# Editing a minibinder against a Nudix hydrolase

The target was a Nudix hydrolase domain-containing protein from Bacillota.

Target sequence: MRIRKCSRAVIVNEFNKILLQKFEFKDVVGNKVLWVTPGGGVKENETPVEALKRELNEELGIVIDIHDKPIFEMDVLIEGKKGPFISREIYYQIAIQSDTILSIENMTKNEKDTFIELKWWSKEELQKIENFAPREILNYF

Starting binder: SLPLVFPVSGKSDEQIERGAKLLRKLRKVRDEFGDNSPEFINLFRDGSLAEGFITEEQAKDPRKALLQAYAQASPSDYDEFN

A model of the two together, with the target as the first chain:
Amino acid sequence: MRIRKCSRAVIVNEFNKILLQKFEFKDVVGNKVLWVTPGGGVKENETPVEALKRELNEELGIVIDIHDKPIFEMDVLIEGKKGPFISREIYYQIAIQSDTILSIENMTKNEKDTFIELKWWSKEELQKIENFAPREILNYF
Amino acid sequence: SLPLVFPVSGKSDEQIERGAKLLRKLRKVRDEFGDNSPEFINLFRDGSLAEGFITEEQAKDPRKALLQAYAQASPSDYDEFN
Repeated sequence: MRIRKCSRAVIVNEFNKILLQKFEFKDVVGNKVLWVTPGGGVKENETPVEALKRELNEELGIVIDIHDKPIFEMDVLIEGKKGPFISREIYYQIAIQSDTILSIENMTKNEKDTFIELKWWSKEELQKIENFAPREILNYF
Repeated sequence: SLPLVFPVSGKSDEQIERGAKLLRKLRKVRDEFGDNSPEFINLFRDGSLAEGFITEEQAKDPRKALLQAYAQASPSDYDEFN
């Protein structure tokens, strides 16, 4: 079975809130709205850290160094169009200030077409909804 | 379409292969009947419980468990699904 790597960020501010992105995804049975962590696929000839730096610049317009080891990893079995595959999800914790200037200008066309908003979430707020991923982020407030 | 996902960290190759077979069945049933149909929901609940991807508590509300299975997907995975 094919394995794909993804690098993702649990981004925390000085108020212990986590930054999530809201996307609307088209589905044959109606659109689905999800709150997700920033990040994405690791390309050939990238390390997981290099991929995350690139994705954070694209999705949030920030430039940061990543020096720490991943805070957790998880494998997810995904139903793809060409069959199931494993996505190996590598999570890094990133601290930024709540007043950091964020920009979506560098998002890809597909991301811009599906992107709705950014939000800083408290743990209490996030516990009240079901449509966020991964659920493991509740452990990192 | 939005992918179906199962967390599989720590599962054996055999468990992962059974999960893959279940996901393939679920995709076929979804394509024919939709993911709100009794055919799909019953297969998701019973299959996922039998293979250990949901708990008995989650099986009591299979539509909630299904939403959480969709919510584990990420936008960067969409090129793989379409």

Every structure and binding outcome here was predicted by computation, and none was measured.

## 1. L23->N/Y70->N

Binder L23, in helix 1, lay against target L77, I78 and E79, while Y70, in helix 4, only grazed target L34. Changing both to asparagine made predicted binding weaker, so the starting binder remained the working design.

N23 reached only target E79. Withdrawing a leucine from two aliphatic neighbours was a plausible cost, although the loss of the tyrosine could also have contributed.

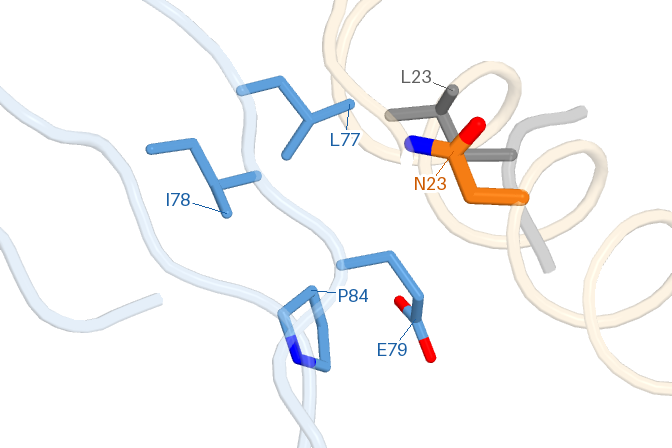
L23->N beside target L77, I78, E79 and P84, with the old side chain gray, the new one orange and target residues blue. Each close-up shows one of several predicted models, with close polar atoms joined by dashes; only those that persist from model to model count as bonds in the text.

## 2. S1->A

The binder's N-terminal serine brushed target K26, D27 and V28. The models suggested that the alanine variant might well bind as tightly as the working design, and it was not adopted.

A1 made the same glancing contacts, so the serine hydroxyl was probably contributing little.

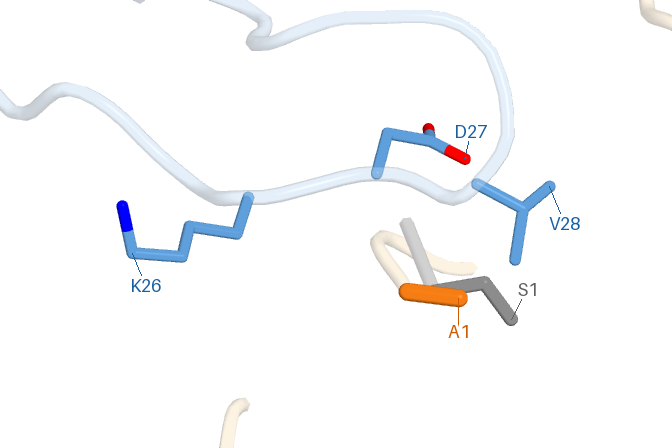
S1->A near target K26, D27 and V28.

## 3. S1->Q/F44->Y

The same serine, loosely beside target K26 to V28, was edited together with F44, a helix 2 residue without a persistent target contact. The pair was predicted to strengthen binding and entered the working design.

Q1 settled against target V28, while Y44 still had no stable partner on the target. Binder Q68 and D79 gained packing with target E130 and N110, respectively. Glutamine's longer reach may have supplied what serine and alanine could not, but an indirect effect of Y44 was also possible.

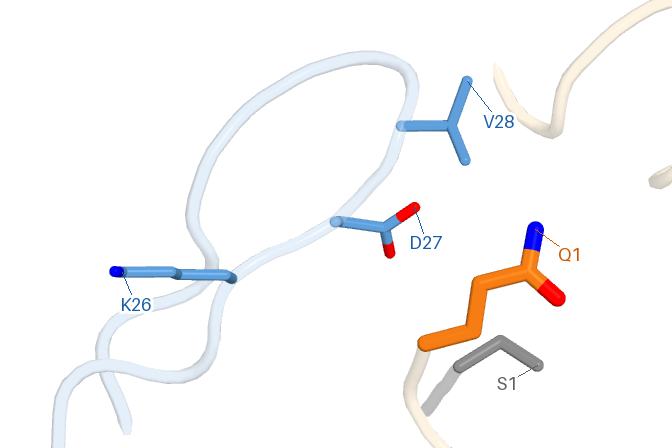
S1->Q with target K26, D27 and V28.

## 4. F6->H/L23->F

F6, in the binder's strand, paired through its backbone with target L77, and binder L23 touched target L77 and E79. The two edits were computed to be unfavorable for binding and were dropped.

H6 kept the backbone hydrogen bond, and F23 added target I78, but binder I16 lost target L77 and binder Q1 lost target V28. The bulkier ring at 23 may have disturbed nearby packing, or the more polar histidine may have suited the strand less well.

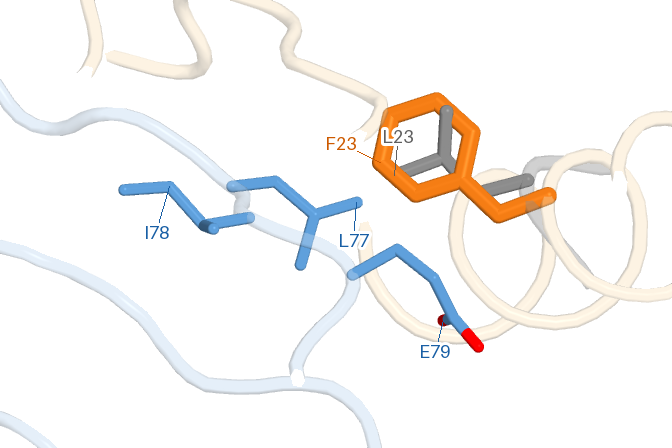
L23->F against target L77, I78 and E79.

## 5. K64->W

Binder K64, in helix 4, rested against target E130. With tryptophan there, predicted affinity decreased, and the lysine stayed.

W64 still touched target E130, but several other contacts disappeared, including that of binder Q68 with target R135. A flexible, positive side chain probably suited the neighbouring glutamate better than a large neutral ring.

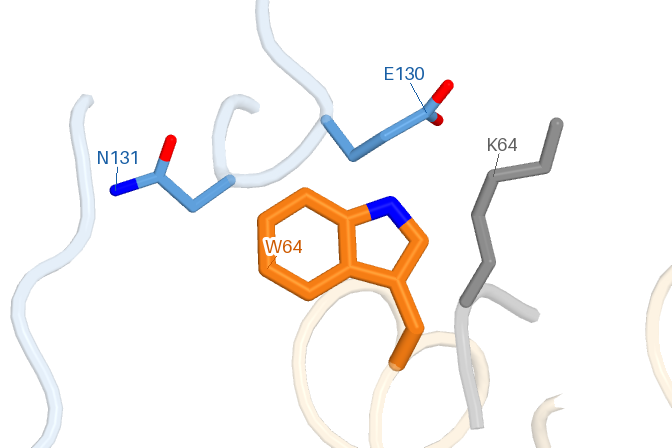
K64->W beside target E130 and N131.

## 6. S74->V

In the working design, S74 in helix 4 made only a faint contact with target R8. Valine made modelled binding stronger and was carried forward.

V74 nestled against target F25, L34 and V36. Its neighbour P75 gave up target F23 and F25, while binder S76 gained a hydrogen bond to the backbone of target G39. The likely gain came from covering a hydrophobic patch with methyl groups, and this single edit could take the credit.

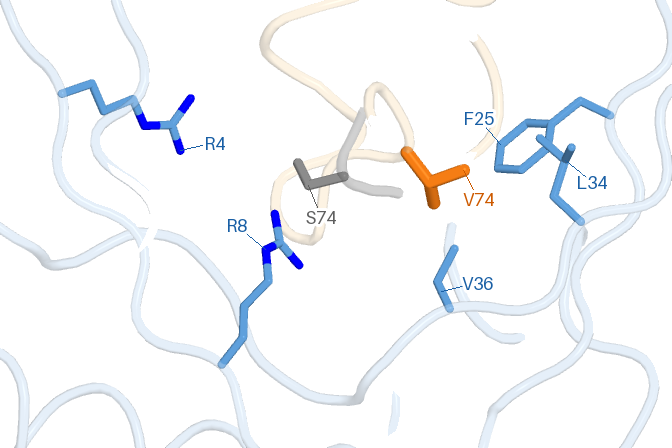
S74->V among target R4, R8, F25, L34 and V36.

## 7. P75->A/Y78->R

Binder P75, in helix 4, now had no lasting target contact, and Y78, in the following loop, leaned on target F25 and N110. The predictions indicated tighter binding for the double variant, which became the working design.

A75 fitted against target V36 and A133, and its backbone hydrogen-bonded to target R8. R78 lay along target F23 and V36, formed a salt bridge with E59, and hydrogen-bonded to Q21 and the G39 backbone, though it also approached the target's positive R8. Removing proline may have let the helix end seat more closely, but the two edits' contributions could not be separated.

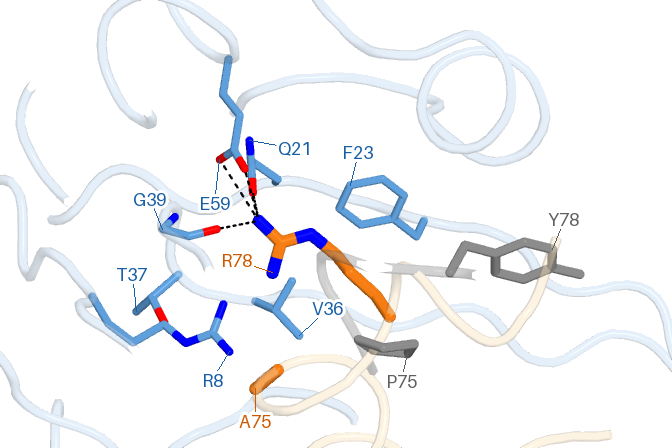
P75->A/Y78->R with target R8, Q21, F23, V36, G39 and E59, the old binder superposed on the new pose.

## 8. P3->E/Q72->L

P3, in the binder's N-terminal loop, touched target I78, and Q72, in helix 4, touched target V76 and A133. These edits were predicted to leave binding essentially unchanged and were not kept.

Both replacements preserved those contacts, and L72 added target M74. The extra hydrophobic contact either mattered little or was offset by the glutamate.

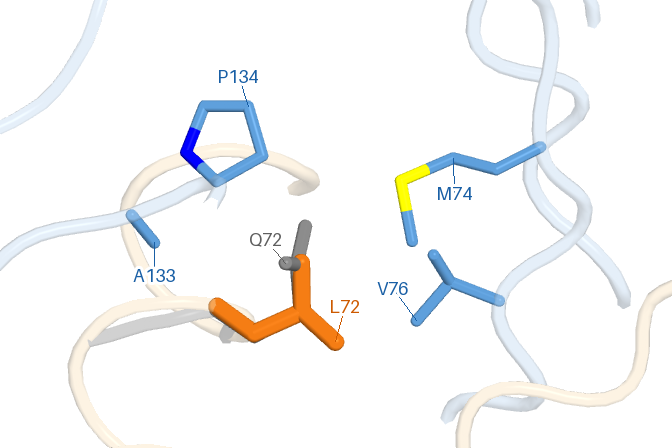
Q72->L beside target M74, V76, A133 and P134.

## 9. S9->T/F81->L

Both positions lay in binder loops, with S9 hydrogen-bonded to the backbone of target D75 and F81 resting on target F25. The pair was neutral for predicted binding, leaving the working design as it was.

T9 retained the hydrogen bond and reached target M74, while L81 had no settled contact. Threonine probably did serine's job, and the ring at 81 appeared dispensable.

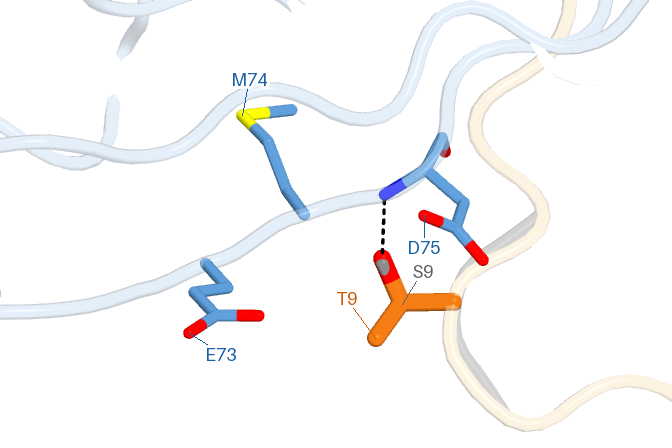
S9->T near target E73, M74 and D75.

## 10. S9->D/F81->L

Leucine again replaced the ring that touched target F25, this time with aspartate in place of the serine bonded to target D75. Computed affinity held, and neither edit was retained.

D9 kept the hydrogen bond and touched target M74, despite sitting near the negative charge of target D75. Here L81 did reach target F25. Since this variant differed from the previous one only at position 9, that site seemed tolerant of charge.

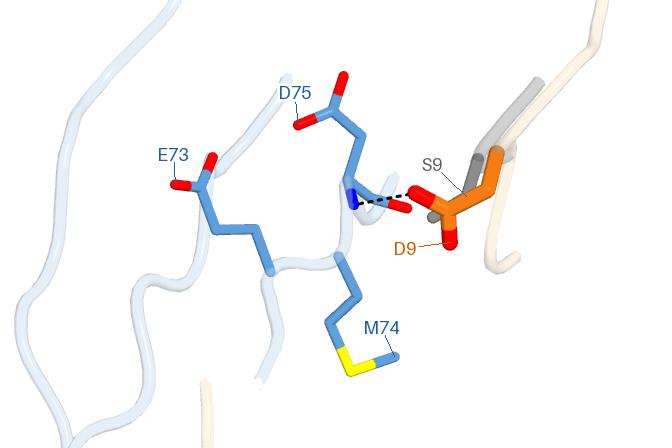
S9->D alongside target E73, M74 and D75.

## 11. R24->E/A75->I

Binder R24, in helix 1, skimmed target E79 and P84. A75 sat against target V36 and A133, with its backbone bonded to target R8. The edits made predicted binding weaker and were discarded.

I75 added packing with target R8 and P134, yet binder A71 lost target N131 and binder Q72 lost target A133. Isoleucine may have wedged helix 4 away from the surface. The charge reversal at 24, near the target's acidic E79, could also have hurt.

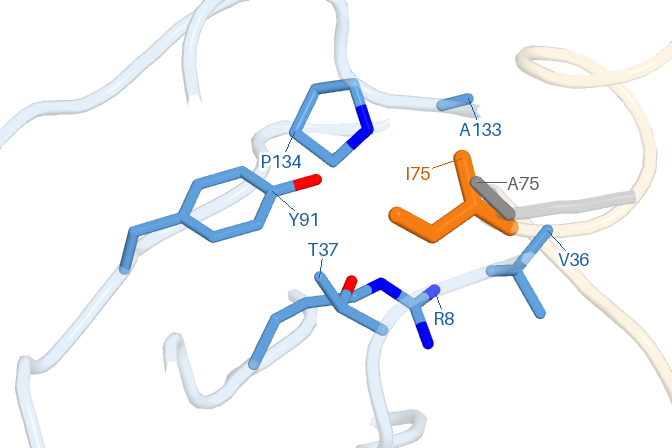
A75->I among target R8, V36, T37, Y91, A133 and P134.

## 12. L2->F

L2, in the binder's N-terminal loop, lay against target F25 and K32. Taken alone, the phenylalanine edit was expected to give looser binding than the working design, so leucine remained.

F2 kept both partners and added target L34, but binder A20, R27 and V74 lost packing with target L77, E79 and F23, respectively. Accommodating the ring may have shifted the binder at the expense of its wider fit.

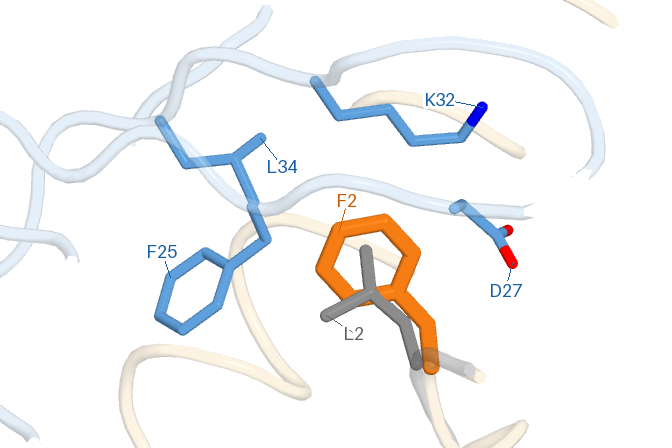
L2->F with target F25, D27, K32 and L34.

## 13. Y70->V/S76->E

In binder helix 4, Y70 now leaned on target K32, and the S76 backbone hydrogen-bonded to target R4 and R8. The pair was predicted to weaken binding severely and was rejected.

V70 touched target V28 instead. E76 made a salt bridge with target R8 and a hydrogen bond to target S87, but also pressed against the target's I78 and negatively charged E89. Helix 4 lost packing with target E130 and N131. Crowding two carboxylates together was a plausible penalty, though removing the tyrosine might have shared the blame.

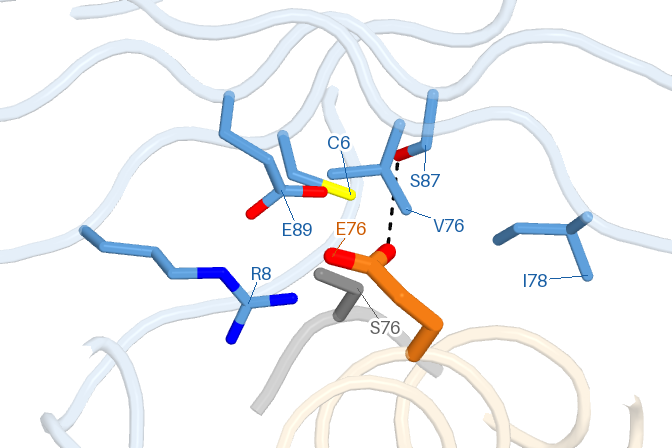
S76->E among target C6, R8, V76, I78, S87 and E89.

## 14. S9->N

Binder S9, hydrogen-bonded to the target D75 backbone, was now edited by itself. Asparagine was neutral for modelled binding, and serine was kept.

N9 bonded to the backbones of target E73 and D75 and touched M74. Serine, threonine, aspartate and asparagine all maintained the D75 bond, and further contacts from this loop position apparently added little.

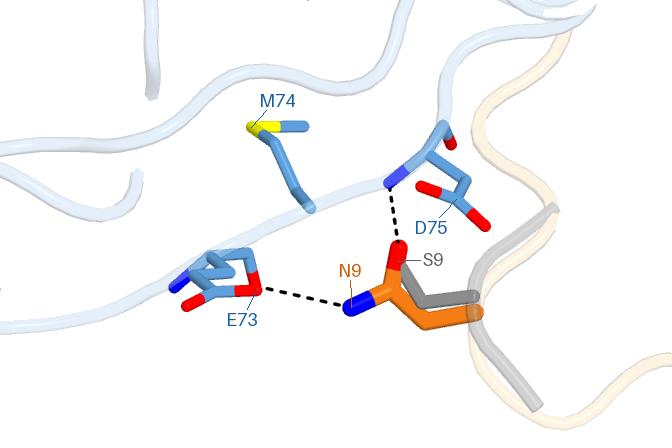
S9->N next to target E73, M74 and D75.

## 15. V8->P/E17->D

Just beyond the binder's strand, V8 shared a backbone hydrogen bond with target D75 and lay against target D75, V76 and L77. E17, in helix 1, scarcely reached target M1. With these edits, predicted affinity fell sharply, and the working design stood.

P8 merely grazed target E73, and D17 had no consistent contact. Binder S9 also lost its hydrogen bond, while L2 and P3 came away from target F25 and I78. Proline lacks an amide hydrogen and constrains the backbone, so disrupted strand pairing was the likeliest cause, although that edit was not tested alone.

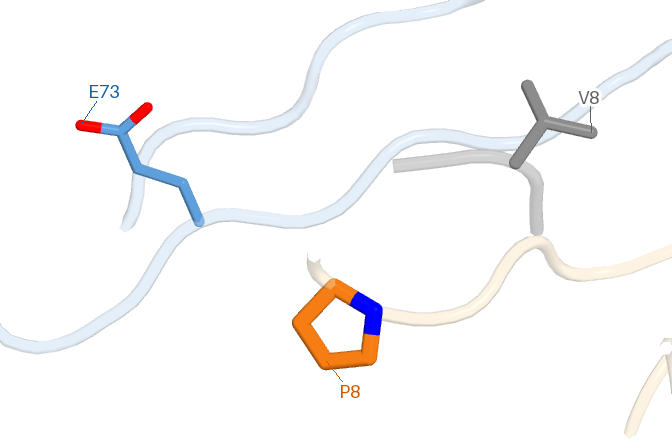
V8->P near target E73, with the old binder overlaid on the new pose.

## 16. R27->E/F81->R

Binder R27, in helix 1, formed a salt bridge with target E79 and a hydrogen bond to the target G80 backbone, while F81 touched target F25. The edits made predicted binding no different overall and were not taken forward.

E27 lost both bonds and faced the like charge of target E79. R81, however, hydrogen-bonded to target T108 and formed a salt bridge with target E111. A gain may have cancelled a loss, or neither site may have mattered much.

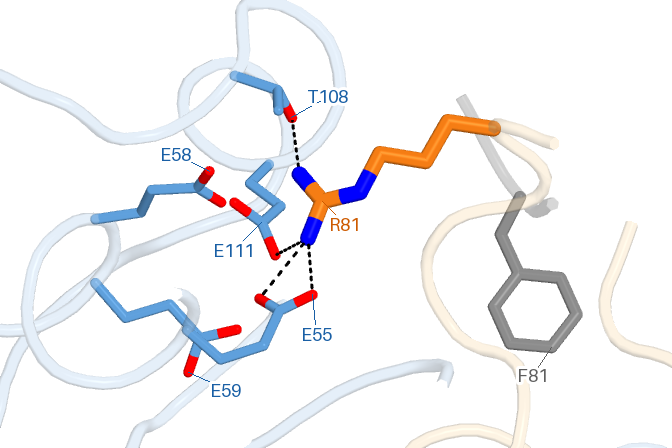
F81->R with target E55, E58, E59, T108 and E111, the old binder aligned to the new pose.

## 17. R78->Q/F81->M

Binder R78 had polar links to target Q21, G39 and E59 and packing with F23 and V36, while binder F81 met target F25. By prediction, this variant might well bind as tightly as the working design, which it did not replace.

Q78 retained only target F23, and M81 stayed on target F25. Arginine's network thus seemed worth less than it looked, perhaps because desolvation and repulsion from target R8 offset its bonds.

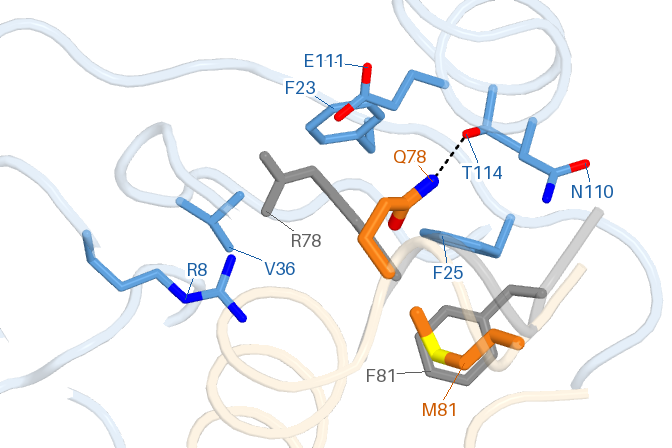
R78->Q/F81->M among target R8, F23, F25, V36, N110, E111 and T114.

## 18. Q68->M/R78->F

Binder Q68, in helix 4, hydrogen-bonded to target E130 and lay against both it and target R135. It was edited along with R78, the partner of target E59. The pair was predicted to leave binding about the same and was not adopted.

M68 kept the packing without the hydrogen bond, and F78 touched target F23, F25 and E111. Nonpolar contact may have compensated for the missing polar bonds.

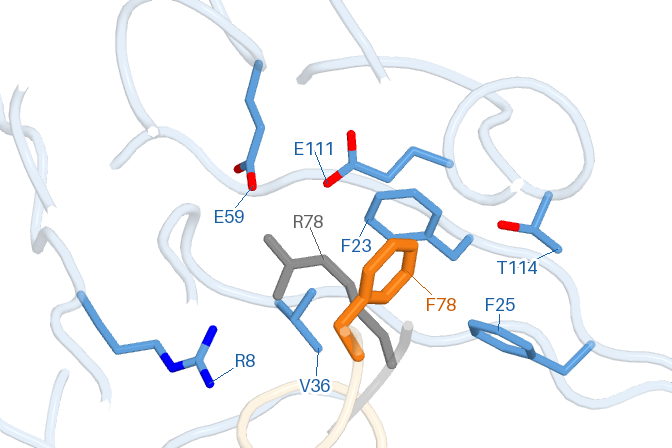
R78->F beside target R8, F23, F25, V36, E59 and E111.

## The final design and what the target wants

The best design came from variant 7 and carried S1->Q/F44->Y/S74->V/P75->A/Y78->R. It was predicted to bind far better than the starting binder, with a confidently modelled interface.

Final sequence: QLPLVFPVSGKSDEQIERGAKLLRKLRKVRDEFGDNSPEFINLYRDGSLAEGFITEEQAKDPRKALLQAYAQAVASDRDEFN

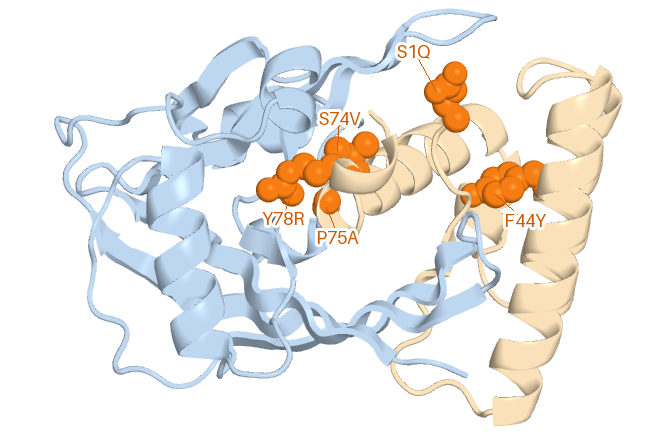
The whole final complex, with the target pale blue, the binder pale orange and side chains that differ from the start shown as orange spheres.

The predictions favored a binder with two main footholds. One was backbone pairing of binder L4, F6 and V8 with target E79, L77 and D75, supported by hydrophobic packing from binder V5, V8, I16, A20 and L23. The other was helix 4, where valine at 74 covered target F23, F25, L34 and V36, the clearest gain from a single edit. Beside it, the favored residue at 75 was a small alanine, although it arrived together with R78.

Around these footholds, the models preferred leucine to phenylalanine at binder position 2 and lysine to tryptophan at 64. Glutamine at 1 was favored in company with tyrosine at 44. Position 9 accepted several small polar residues, and 78 and 81 accepted varied chemistry in paired edits.

The predictions argued most strongly against the variants with proline at binder position 8 or glutamate at 76, and also against those with isoleucine at 75 or a replacement for L23, though each carried a second edit. Overall, they favored intact strand pairing and compact hydrophobic side chains that fitted without displacing neighbouring contacts.